Redesigning a minibinder against a DUF503 domain-containing protein

The target was a DUF503 domain-containing protein from a Chloroflexota bacterium.

Target sequence: MTSKGAPLCSRAPQIPRMIMKSCVNWSKMNSFLAAKVVIGVARIVLHVPESGSLKSKRQVVSGLLRRLRQELKVAAAEVGELDRWQLAEIAIVTVSGDGRQADRVLAAALAFVEAHADGAQVTDVSTELLPL

Starting minibinder: DALERLIKLIKEALRFVKREIKKESEVSKEKLEEFYKKAAESVREGLKDMDSPTKDPAYRIAVEAVQQLLELVIDAQ

Here is the predicted structure of the unmutated complex.
């Protein structure tokens, strides 16, 4: 940790810690606000073949959604096939200042769903990057 | 079609927050929370006429997307 690495804000020799932190954060915020924000959207259809009720389908799907939100920090919810015992359509949304990062998050989310959808199978996937 | 309406609402909410942030030279966490609440109200209003079973999931995704934008701003500060 360099106590003066970025700090030649070229001011008084003792820059208060809060001002140094604000300078660093302010520079990042200006760059972020100048860049275009990207919305990544994944739509995933799940087949839950051993489900015999809406309750059992929702239990499988809600567990998966909770982990997606907690472990990958994505927005996620069931958005279709809500009344089907063995089908669910989920949407996963990520917001990033970088299209490559958005792609990486969506890819990680799909891989997570495929690896952790115990009791469910991915049957359809579509992904999209949208400018804000 | 429900997903496309949801995406439109998400974009509108995020655009609102981005514009409000651009008006400020520095934004406190308290101000960001205010922007979040206003965006969430706008999302709720935009979903008013949506089918009941899809309304709550749509609202959740939209406000979580707003929260993600705000986390980007916080990390940049």

All structures and binding effects here are model predictions, and experiments might tell a different story.

1. L14F+P53E+I61H+E64Q made the modelled interaction much weaker than in the starting design, which remained the incumbent. The binder's Ile61 had rested on a hydrophobic patch formed by the target's Ala75, Ala76, Ala77, Ala91 and Val93. The more polar histidine made no lasting contact, and neither did Gln64. The binder shifted, and its Gln68 lost a hydrogen bond to the backbone of target Val95. Giving up the patch was a plausible cause, though the replacements were not tested separately.

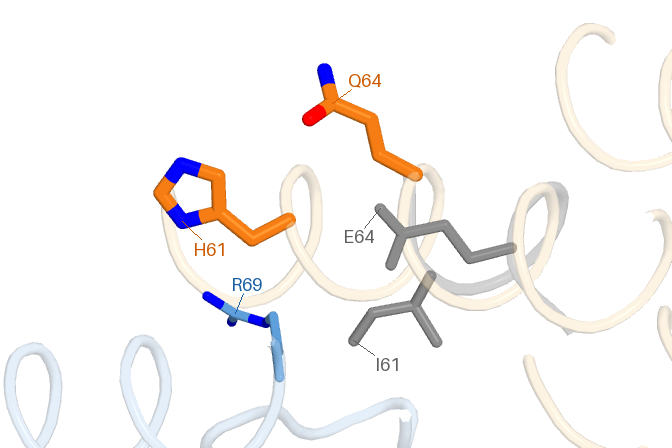
I61H and E64Q near target Arg69, with the old binder laid onto the new pose; old side chains are gray, new ones orange and target residues blue. Only one of the repeated predictions is pictured each time, with dashes for its possible hydrogen bonds; only those that persist from model to model count as bonds in the text.

2. With I21Y+R60G+V73M+Q77T, the modelled interaction weakened. Tyr21, on the binder's first helix, reached target Trp26 and Asn30 as well as Leu33. However, positions 73 and 77 both let go of target Met29, Gly60 lost the contact with target Arg69, and the pose moved. Even a new salt bridge from binder Glu64 to target Arg17 did not make up the difference.

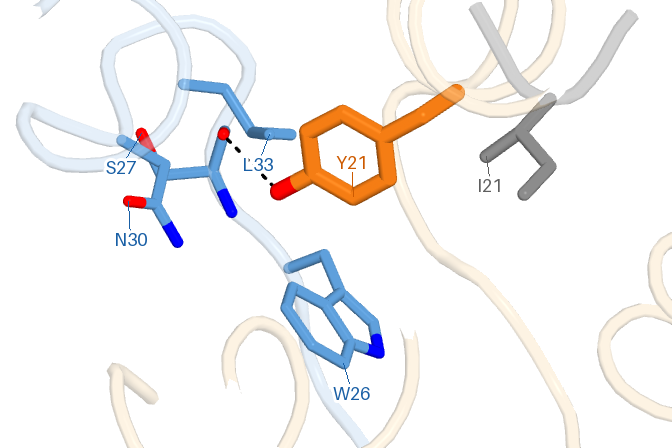
I21Y with target Trp26, Ser27, Asn30 and Leu33.

3. V27L+Q68M+L69F strengthened the modelled interaction, and this mutant became the incumbent. On the binder's third helix, Met68 traded glutamine's hydrogen bond for packing against target Ala75, Thr94 and Val95. Leu69 had touched only target Val37, whereas Phe69 also reached Phe32, Val95 and Leu132. The binder's Leu27 merely grazed target Met29. Fuller coverage of a greasy surface probably explained the gain.

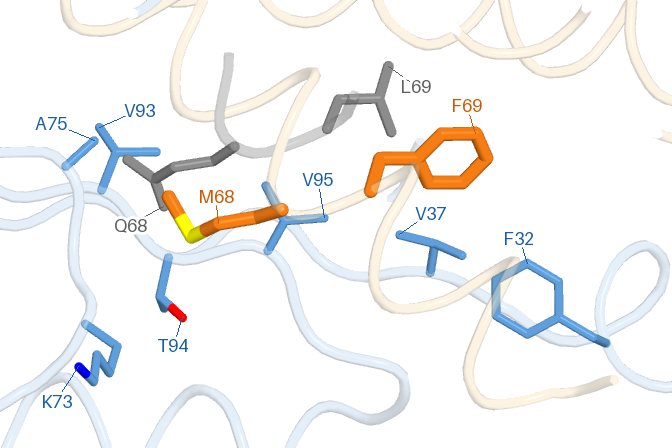
Q68M and L69F among target Phe32, Val37, Ala75, Thr94 and Val95.

4. The modelled interaction got weaker with L14Y+P57N+L72I. The binder's Leu14 had sat against target Ile39, Val95 and Leu132; tyrosine kept Leu132 but swapped the others for Val37. Like phenylalanine in mutant 1, it left Ile39, suggesting that an aromatic ring fitted poorly here. Ile72 kept leucine's partners, and Asn57 added a hydrogen bond to the backbone of target Glu78.

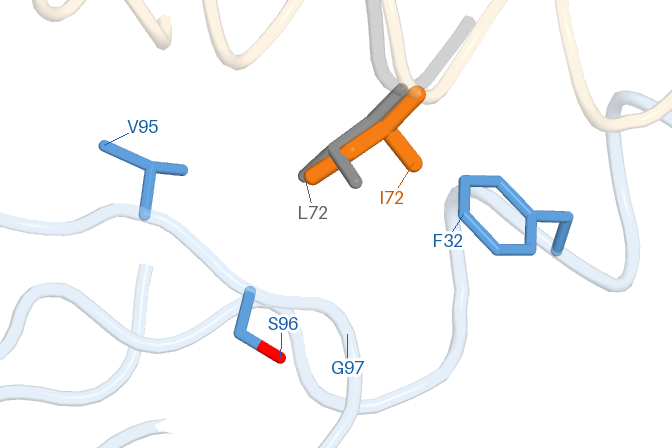
L72I beside target Phe32, Val95 and Ser96.

5. L3I+R60A+F69H+E71R left the modelled interaction far weaker, in a shifted pose. The binder's His69 kept target Val37 and Val95 but lost Phe32 and Leu132, so a smaller, more polar ring seemed a poor substitute for phenylalanine. Ala60 no longer reached target Arg69, and Arg71 found no steady partner. Ile3 gained target Val79 and Ala91, but other contacts along the first helix fell away.

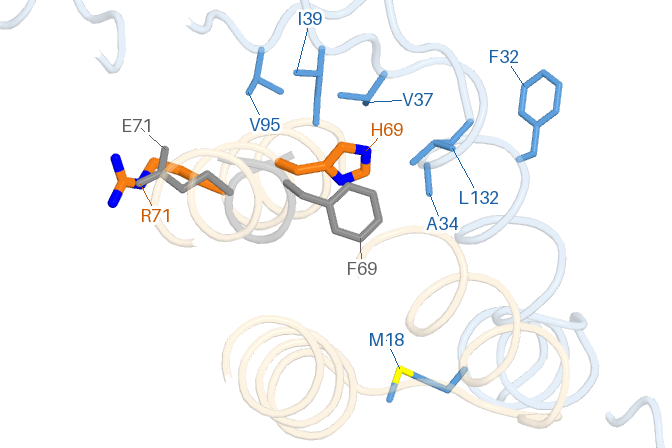
F69H and E71R, with target residues including Phe32, Val37, Val95 and Leu132.

6. A2N+P53E+M68Q left the modelled interaction about the same, and the incumbent stayed. Restoring the binder's Gln68 recovered the hydrogen bond to target Val95 at the expense of packing on Ala75 and Thr94. This hinted that Phe69 had mattered more than Met68 in mutant 3, although a new salt bridge between binder Glu53 and target Arg58 could have masked a loss.

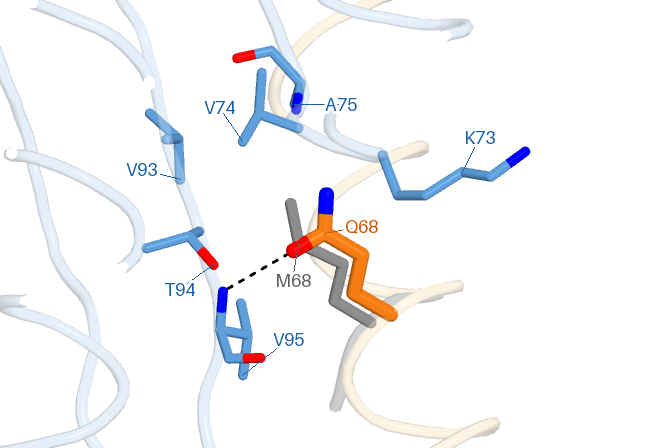
M68Q beside target Ala75, Thr94 and Val95.

7. A large drop in the modelled interaction followed E33F+R60D+L70W+A76E. The binder's Arg60 had lain against target Arg69, like charge beside like charge, so aspartate might have looked attractive. Yet the short Asp60 made no steady contact, nor did Phe33 or Trp70. Glu76 exchanged Ala76's hydrophobic contact with target Phe32 for one with Lys28, and the pose shifted.

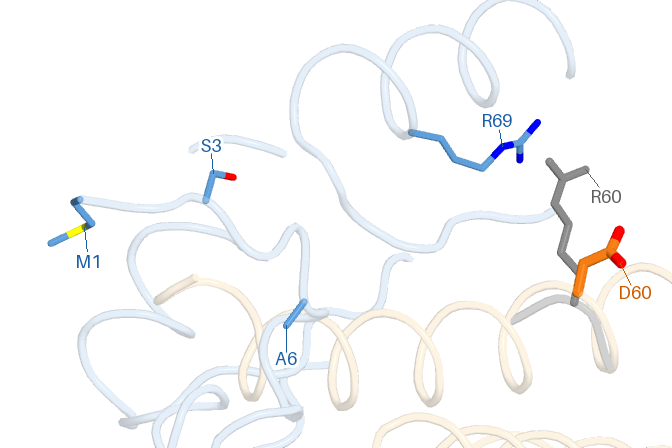
R60D with target Arg69 and the N-terminal residues Met1, Ser3 and Ala6.

8. S28L+R60Q+Q77D also weakened the modelled interaction sharply. The binder's Asp77 lost target Met29, Leu28 only brushed target Trp26, and Gln60 had no lasting partner. Glycine, alanine, aspartate and glutamine at position 60 had now all lost target Arg69. Arginine's long side chain and flat tip may have offered packing that outweighed the repulsion, though other replacements always came along.

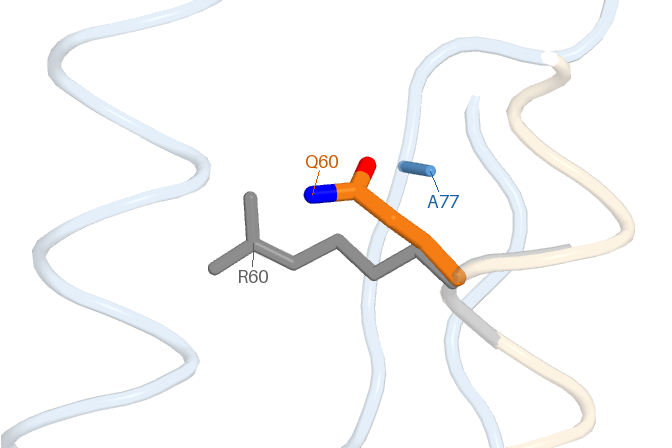
R60Q near target Ala77, with the old binder laid onto the new pose.

9. For K11R+K18P+L72V, the modelled interaction was much weaker. The binder's shorter Val72 retained target Ser96 but lost Phe32 and Val95. Pro18 gave up lysine's packing on target Leu33 and may have strained the first helix, since proline lacks a backbone NH. Arg11 traded packing on target Leu130 for a hydrogen bond to the Pro131 backbone.

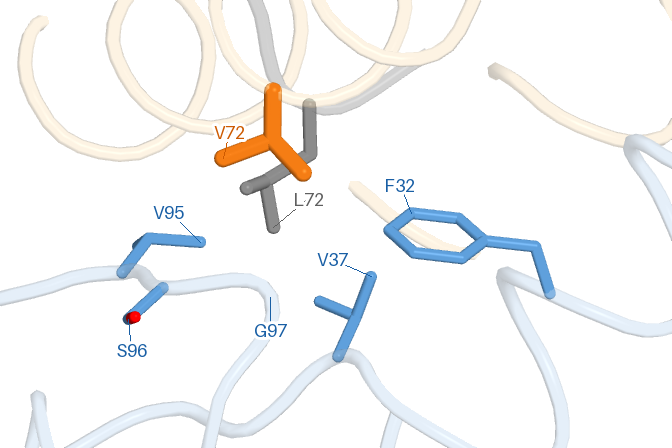
L72V with target Phe32, Val95 and Ser96.

10. K55Q+I61V+L70K made little difference to the modelled interaction and was not carried forward. The binder's Val61 lost target Ala75 and Ala91 but held Ala76, Ala77 and Val93, so a smaller side chain with isoleucine's beta branching was apparently enough. Positions 55 and 70 had no steady contact before or after.

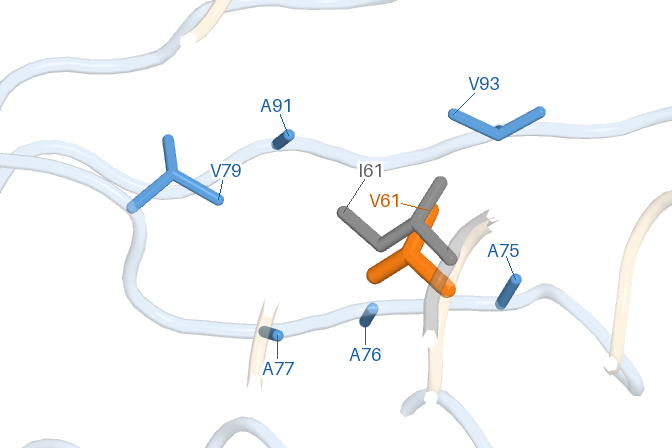
I61V against target Ala75, Ala76, Ala77, Ala91 and Val93.

11. Y36Q+I61L+A65M gave a far weaker modelled interaction. Unlike valine, the binder's Leu61 lost target Val93, along with Ala91. The bulky Met65 packed on target Ile39, Val93 and Val95, which alanine had at most grazed, while binder Ile10 lost Ile39 and Val93. Methionine may have crowded out its neighbours, or leucine may have had the wrong shape.

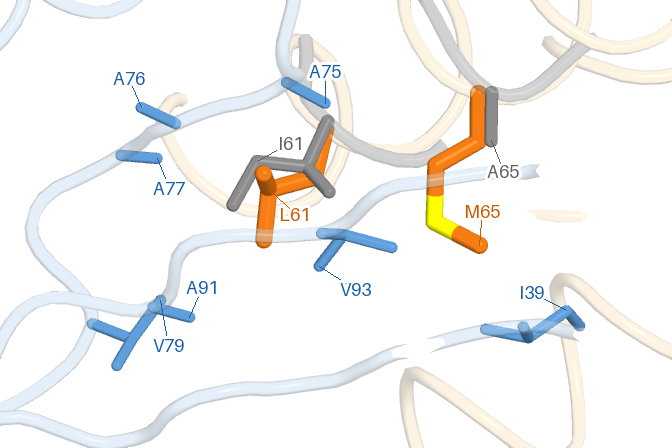
I61L and A65M with target Ile39, Ala75, Ala76, Ala77, Ala91 and Val93.

12. Under L27I+P57A+E64P+L70Y, the modelled interaction became weaker. The binder's Ala57 barely reached target Glu78, where proline had packed, and Ile27 and Tyr70 had no steady partners. Pro64 still touched target Ala75, but a proline within the third helix could have distorted it. Consistent with that, the pose shifted and binder Ile10 lost target Ile39 and Val93.

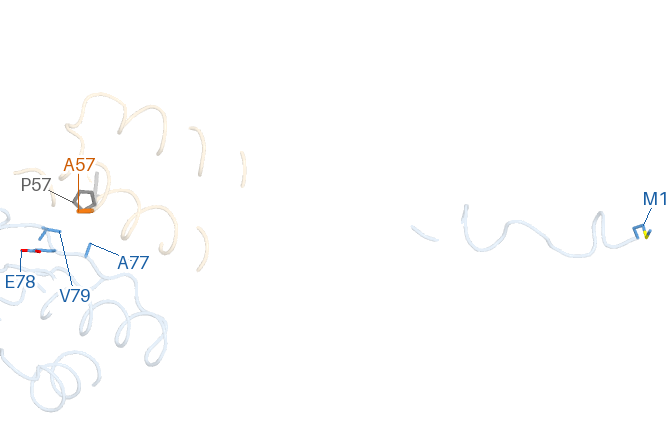
P57A near target Ala77, Glu78 and Val79.

13. I21V+P57N+E71D+Q77M produced a stronger modelled interaction and became the new incumbent. In an adjusted pose, the binder's terminal Met77 kept target Met29, added Val24 and formed a backbone-to-backbone hydrogen bond with Asn25. Asn57 packed on target Ala77 and hydrogen-bonded to the Glu78 backbone, as it had in the weaker mutant 4. Val21 still touched target Leu33, and Asp71 stayed unengaged. Better anchoring at both ends of the third helix was a reasonable explanation, but no replacement could take sole credit.

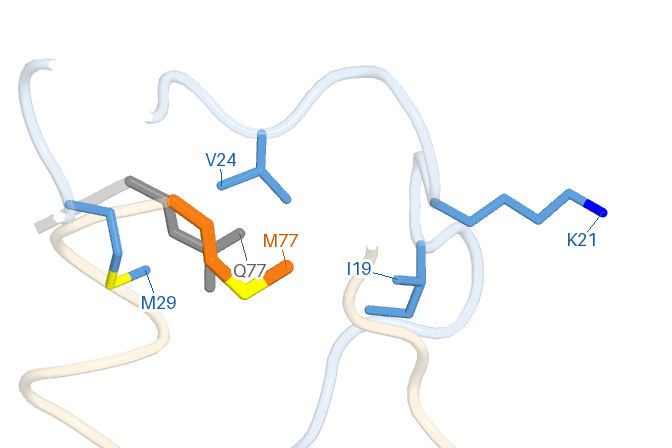
Q77M with target Ile19, Lys21, Val24 and Met29.

14. K11R+E26Y+K29N+Y59R weakened the modelled interaction drastically. In the incumbent, binder Lys11, Glu26 and Lys29 had touched target Ile39, Lys21 and Ile15 respectively, while Tyr59 had no steady partner. The mutant could not be placed on the target with confidence, so its contacts offered no explanation.

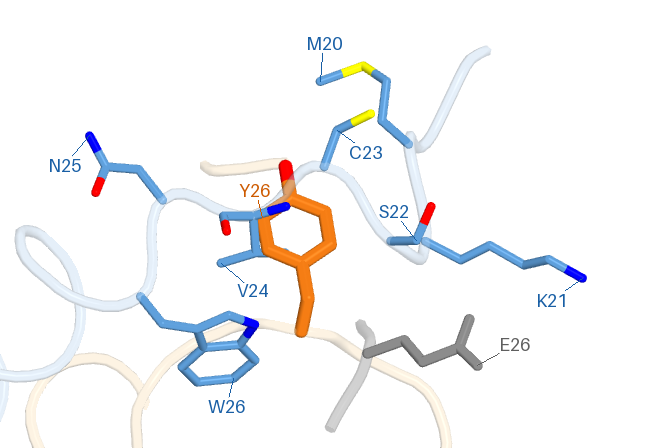
E26Y near target residues Met20 to Trp26, with the mutant laid onto the incumbent's pose.

15. The modelled interaction held roughly steady with E4R+S25D+T54L, so the incumbent was kept. The binder's Asp25 preserved serine's hydrogen bond to target Trp26, which ran through the backbone and so need not have depended on that side chain. Leu54 packed more fully on target Val79 and Leu82, and Arg4 skimmed target Glu128, without evident benefit.

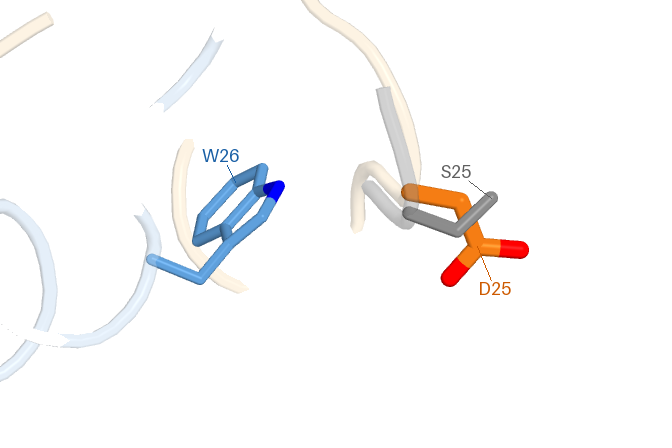
S25D beside target Trp26.

16. K23A+S25E+K29L+E64D left the modelled interaction essentially unchanged and was not adopted. The binder's Asp64 retained target Ala75. Glu25 lost the hydrogen bond to target Trp26 and Leu29 lost target Ile15, suggesting that these peripheral contacts were dispensable.

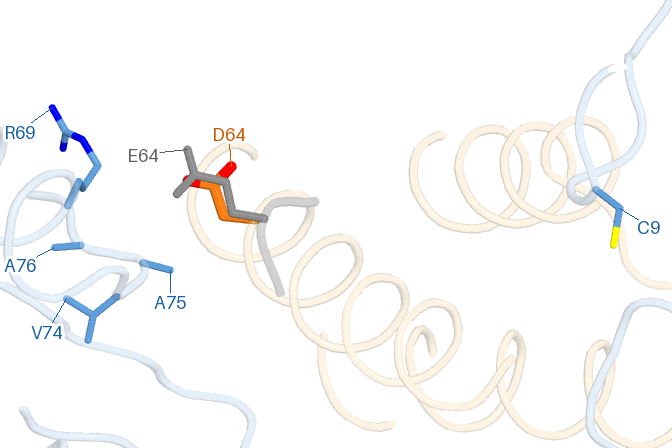
E64D with target Arg69, Val74, Ala75 and Ala76.

The best design overall was mutant 13, which carried I21V+V27L+P57N+Q68M+L69F+E71D+Q77M and had a stronger modelled interaction than the starting design.

Final minibinder: DALERLIKLIKEALRFVKREVKKESELSKEKLEEFYKKAAESVREGLKDMDSPTKDNAYRIAVEAVQMFLDLVIDAM

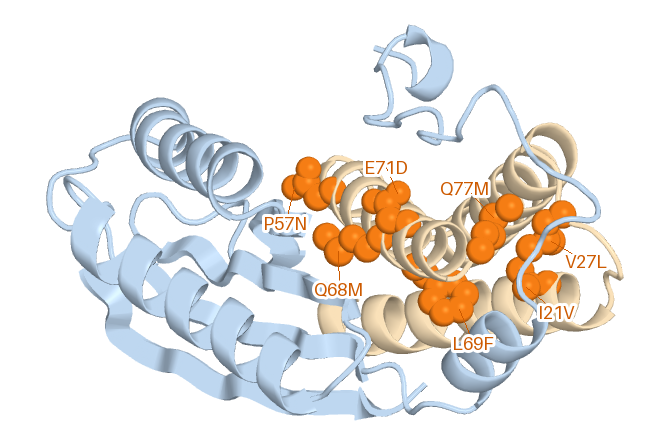
The final complex, with the target pale blue, the binder pale orange and side chains that differ from the start as orange spheres.

The predictions favored a well-fitted hydrophobic face on the binder's first and third helices, though replacements always came in groups, leaving individual preferences as inferences. That face used Ile10 and Leu14 against target Ile39, Phe69 spanning target Phe32, Val37, Val95 and Leu132, and Leu72 against target Phe32 and Val95. Binder position 61 suited a beta-branched isoleucine or valine that reached target Val93, while position 68 accepted methionine or glutamine. Around the edges, the predictions favored binder Met77 against target Val24 and Met29, Asn57 bonding to the target's Glu78 backbone, and keeping Arg60 despite the neighbouring positive charge.

On the binder, the predictions argued against aromatics at position 14, histidine at 61 or 69, leucine at 61 combined with a bulky residue at 65, beta-branched residues at 72, short polar residues at 77, and prolines in the middle of the contact helices.